User: The target is Regulator of nucleoside diphosphate kinase, from Alphaproteobacteria.

Target sequence: MSAPTSQEPPIVLDAAWSDRLEELAAVAIRRGLGTVGDRLMAEVARATVLPSAEMPADVVNIGSAVRYRDEVSGREHSVSLVLPQNVDIDRGRISVLTPVGAALIGLRTGATIGWETREGEERRLTVLEVTPAK

Starting nanobody, numbered sequentially: QVQLVESGGGLVQPGGSLRLSCAASGFTLSDEFLTWVRQAPGKGPEWIADILGSRSFYRDDSTKGRFTISRDNAKNTLYLQMTSLKPEDTALYYCTAVLLEEDYWYNQPPYRGPGTQVTVSS

All structures here are modelled, and the effects on binding are computed from them rather than measured.

The first trial swaps P to S at position 110, in the binder's CDR3. What happens?

Expert: The variant ranks lower, so the starting design remains the template. P110 rests against the target's Q85. With serine, the binder cannot be placed reliably, leaving no new contacts to interpret.

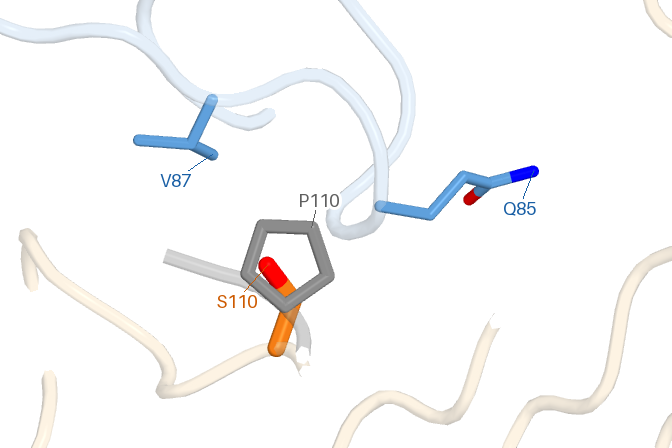
P to S at position 110, with the old side chain in gray, the new one in orange, and target residues Q85 and V87 in blue. Only one of the repeated predictions is pictured each time, with dashes for its possible hydrogen bonds; the description keeps to bonds found in a majority of the models.

User: What about D to Y at position 50, in CDR2?

Expert: That is predicted to be strongly deleterious. D50 lies against the target's R20 and forms a salt bridge with it. The tyrosine variant's placement is uncertain, but replacing a small acid with a bulky neutral ring plausibly spoils that pairing.

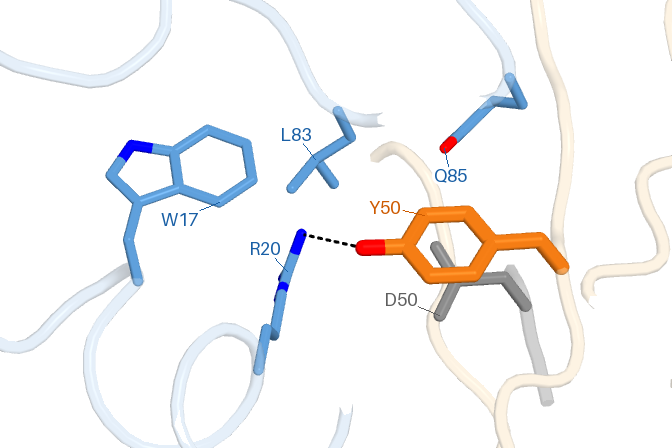
D to Y at position 50, with target residues W17, R20, L83 and Q85.

User: And F to T at position 33, in CDR1?

Expert: The predicted effect is negative. F33 covers the target's loop at L83, P84 and Q85, whereas threonine only grazes L24 and Q85. The binder's L52 also loses target V27. Threonine is probably too small to replace the ring.

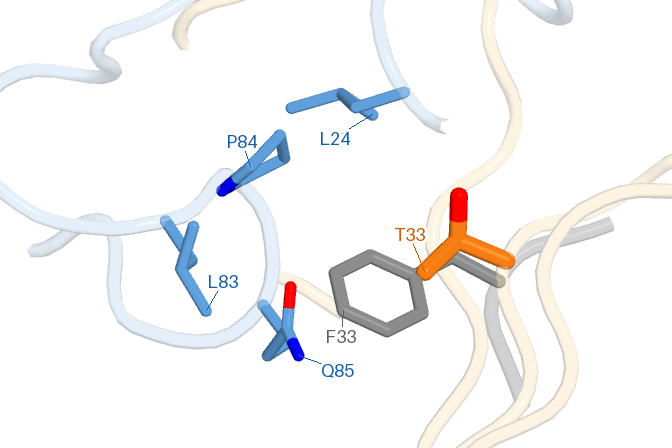
F to T at position 33, with target residues L24, L83, P84 and Q85.

User: How does Q to K at position 108, in CDR3, fare?

Expert: It ranks much higher and becomes the template. Both side chains merely brush the target's V87, so direct contacts don't explain the gain. Elsewhere, the binder's D31 and S54 gain backbone hydrogen bonds to target R31 and E23, respectively. Its L100 picks up target P84, while its F33 lets go of L83.

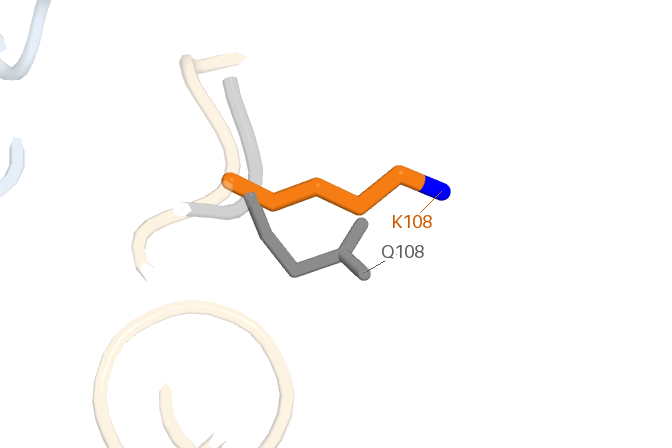
Q to K at position 108, with no target residue near enough to draw.

User: With K108 in place, what does F to R at position 33 do?

Expert: This variant is expected to be a much weaker binder. The ring's packing against target P84 and Q85 gives way to a positive charge near target R20, and the binder's L100 loses P84. Charge repulsion on top of lost packing would explain the large penalty.

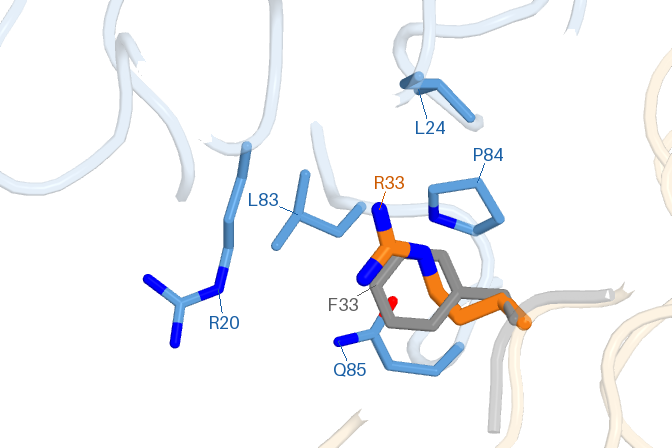
F to R at position 33, with target residues including R20, P84 and Q85.

User: What about Y to F at position 104, in CDR3?

Expert: It ranks lower. Y104 nestles among the target's L33, V36, L97, P99 and R118. Phenylalanine retains the backbone hydrogen bond to R118 but packs against only L33 and V36, and the binder's L100 loses target L97. The hydroxyl may help seat the ring across the whole patch.

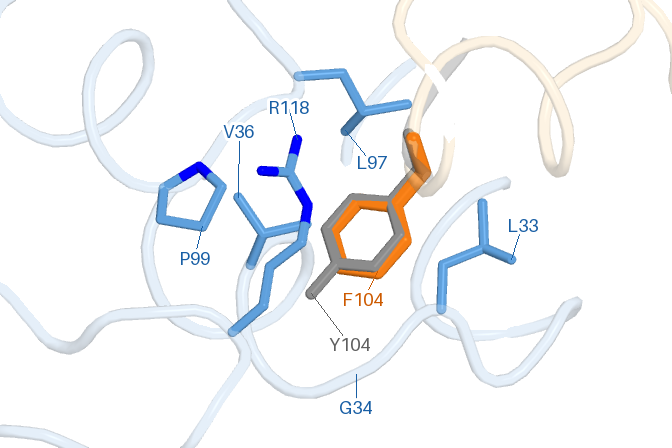
Y to F at position 104, with target residues including L33, V36, L97, P99 and R118.

User: And L to Q at position 52, in CDR2?

Expert: The swap is predicted to be deleterious. L52 lies along a target helix at E23, L24 and V27. Glutamine keeps E23 and hydrogen bonds to the backbone of R20, but gives up both hydrophobic partners. The binder's D31 also loses its backbone bond to target R31. The new polar contact apparently does not repay those losses.

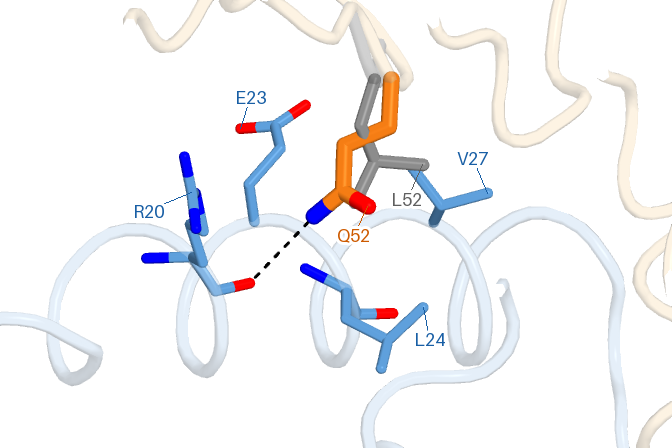
L to Q at position 52, with target residues R20, E23, L24 and V27.

User: How does E to D at position 32, in CDR1, compare?

Expert: It ranks below the template. Either acid forms a salt bridge with the target's R31, which also gains a hydrogen bond from binder S30 and a salt bridge from binder E101. However, the binder's D31 loses its backbone bond to that arginine, and its L100 loses target P84 and L97. The shorter acid may keep its bridge at the expense of neighboring contacts.

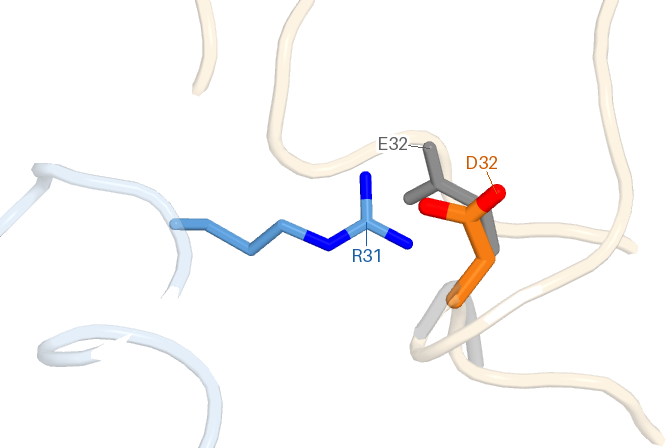
E to D at position 32, with target residue R31.

User: What happens with D to V at position 103, in CDR3?

Expert: The predicted effect is positive, and V103 joins K108 in the template. Aspartate touches the target's P84 and hydrogen bonds to its S95, while valine keeps only the P84 contact. A nonpolar group may suit the proline better, since taking a charge out of water can cost more than a hydrogen bond returns.

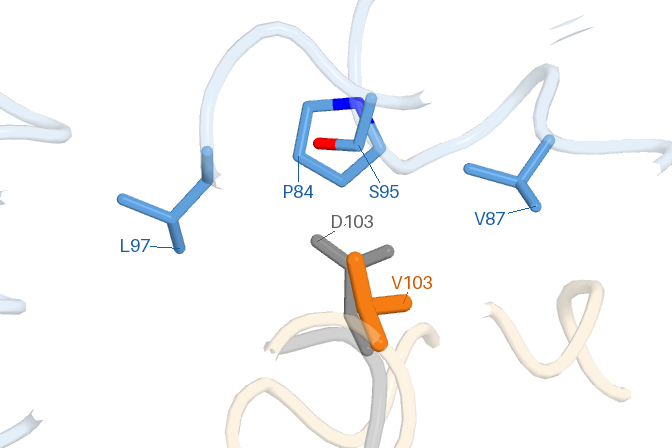
D to V at position 103, with target residues P84, V87, S95 and L97.

User: And L to A at position 100, also in CDR3?

Expert: This is expected to be a stronger binder, so A100 is carried forward too. Leucine presses against target V27 and L97, whereas alanine only skims V27, R31 and L33. The binder's F33 now reaches target L24, V27 and L97 while releasing Q85, and its L52 loses target E23 and V27. Trimming the leucine seems to let F33 take over that hydrophobic surface.

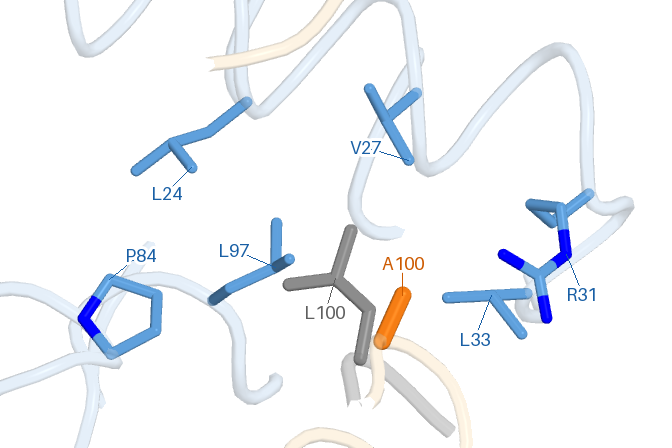
L to A at position 100, with target residues including L24, V27, R31, L33 and L97.

User: On that template, what does Y to H at position 104 do?

Expert: It ranks far lower. Tyrosine contacts target L33, V36, P99 and R118, but histidine finds no lasting partner, and the binder shifts on the target. Despite some new CDR3 contacts, binder D31 and E32 lose their salt bridges to target R30 and R31. The smaller, more polar ring appears unable to anchor the loop.

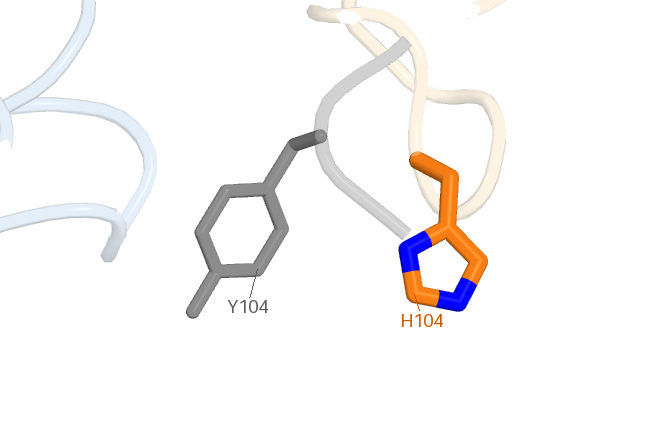
Y to H at position 104, with the old binder overlaid on the new pose and no target residue near enough to draw.

User: What about G to D at position 53, in CDR2?

Expert: That is predicted to be deleterious. Glycine makes only glancing contact with the target helix. Aspartate meets the target's V27 and forms a salt bridge with its R30, but also sits near its E23. Repulsion between the two acids may outweigh the new bridge.

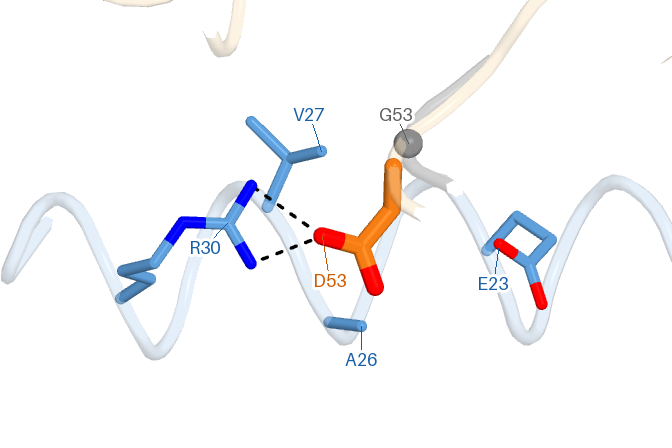
G to D at position 53, with target residues E23, A26, V27 and R30.

User: How does Y to R at position 104 fare?

Expert: The predicted effect is strongly negative. Of tyrosine's target partners, arginine keeps only L33, losing V36, P99 and R118, along with the backbone hydrogen bond. A flexible, charged chain seems a poor match for this largely nonpolar patch, where phenylalanine and histidine also fall short of tyrosine.

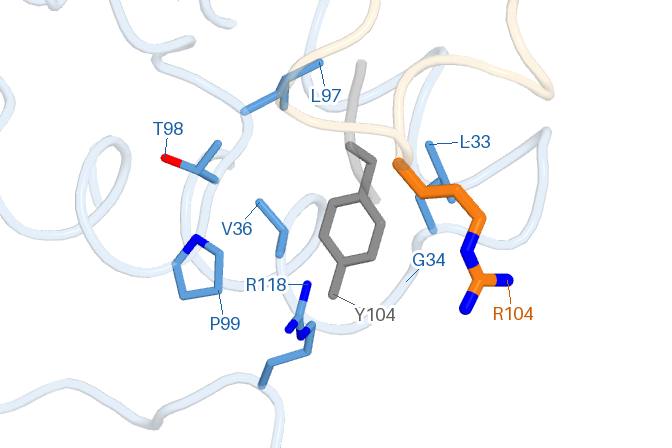
Y to R at position 104, with target residues including L33, V36, P99 and R118.

User: And R to K at position 55, in CDR2?

Expert: It is predicted to be neutral, and the template keeps R55. Arginine lies against target D19 and E23, with a salt bridge to D19. Lysine touches only E23, which suggests that this bridge contributes little.

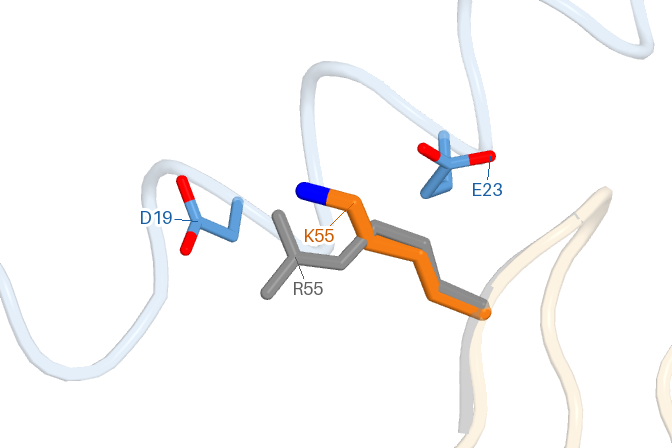
R to K at position 55, with target residues D19 and E23.

User: What does N to G at position 107, in CDR3, do?

Expert: The variant ranks about level with the template, which stays unchanged. N107 fits against target V87, I89 and I94 and hydrogen bonds to the backbone of S95. Glycine just grazes V87 and I89. The contacts don't explain why giving up so much costs so little.

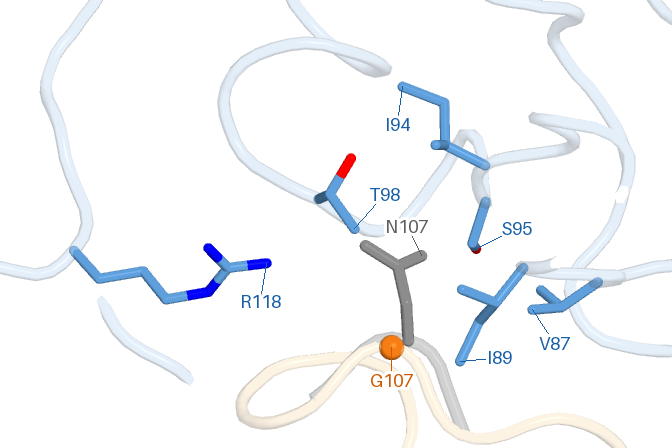
N to G at position 107, with target residues including V87, I89, I94 and S95.

User: And N to V at position 107?

Expert: A much weaker binder is expected. Valine keeps only a faint contact with target V87, and the binder's S54 loses a hydrogen bond to target E23. Since glycine is tolerated, losing asparagine's contacts is unlikely to be the whole cause. Valine branches close to the backbone, which may not suit the loop's shape or the available space.

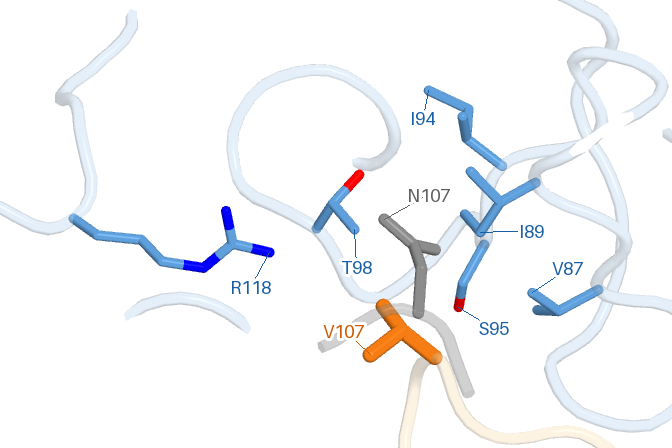
N to V at position 107, with target residues including V87, I89, I94 and S95.

User: What about S to Y at position 54, in CDR2?

Expert: The predicted effect is negligible, so S54 stays. Both residues make a backbone hydrogen bond to target E23. Tyrosine loses serine's side-chain bond to E23 but leans on target R30, apparently an even trade.

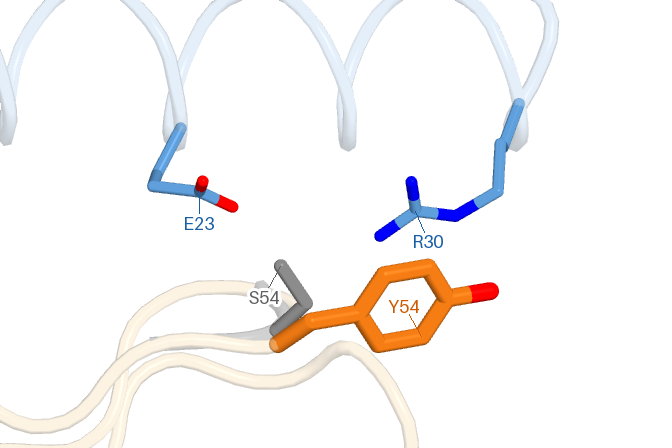
S to Y at position 54, with target residues E23 and R30.

User: How does N to W at position 107 compare?

Expert: It ranks far below the template. Of asparagine's target partners, tryptophan retains only I89, and the binder's D31 loses its backbone bond to target R31. Taken with glycine and valine, this suggests a position that accepts a smaller residue but not extra bulk or early branching, despite its hydrophobic neighbors.

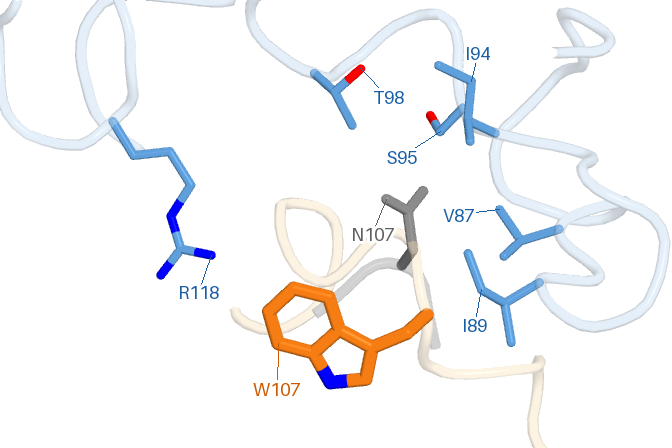
N to W at position 107, with target residues including V87, I89, I94 and S95.

User: Which design is best overall, and what does this target want from a binder?

Expert: The best carries Q to K at position 108, D to V at position 103 and L to A at position 100. It ranks far higher than the start, and its interface is modelled with confidence.

Its sequence is: QVQLVESGGGLVQPGGSLRLSCAASGFTLSDEFLTWVRQAPGKGPEWIADILGSRSFYRDDSTKGRFTISRDNAKNTLYLQMTSLKPEDTALYYCTAVLAEEVYWYNKPPYRGPGTQVTVSS

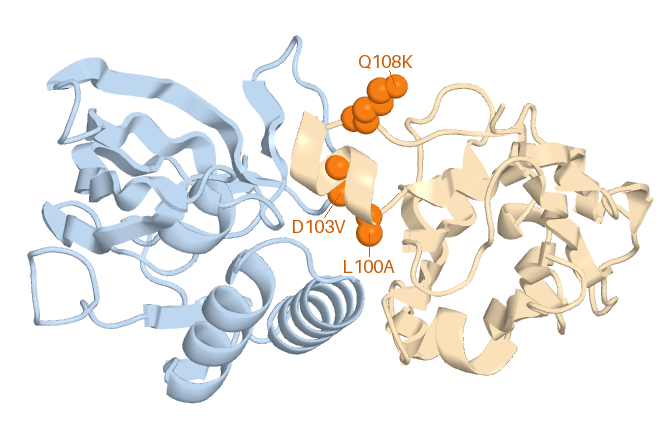
The whole final complex, with the target in pale blue, the binder in pale orange and the side chains that differ from the start as orange spheres.

The predictions favor two aromatic anchors on the binder: F33 against target L24, V27, P84 and L97, and Y104 against target L33, V36, P99 and R118. They also favor acids facing the target's arginines, with D50 at R20 and E32 at R31. Leucine at binder position 52 and proline at 110 are preferred to the polar replacements tried.

In CDR3, the favored residues are a small alanine at 100, which seems to leave room for F33, a nonpolar valine at 103, and lysine at 108, though it makes little direct contact. There is latitude for glycine at 107, tyrosine at 54 and lysine at 55.

The predictions argue against placing like charges together, as with binder R33 near target R20 or binder D53 near target E23. They also disfavor shrinking either aromatic anchor, shortening the acid at 32, replacing the acid at 50 with a bulky ring, and putting valine or tryptophan at 107.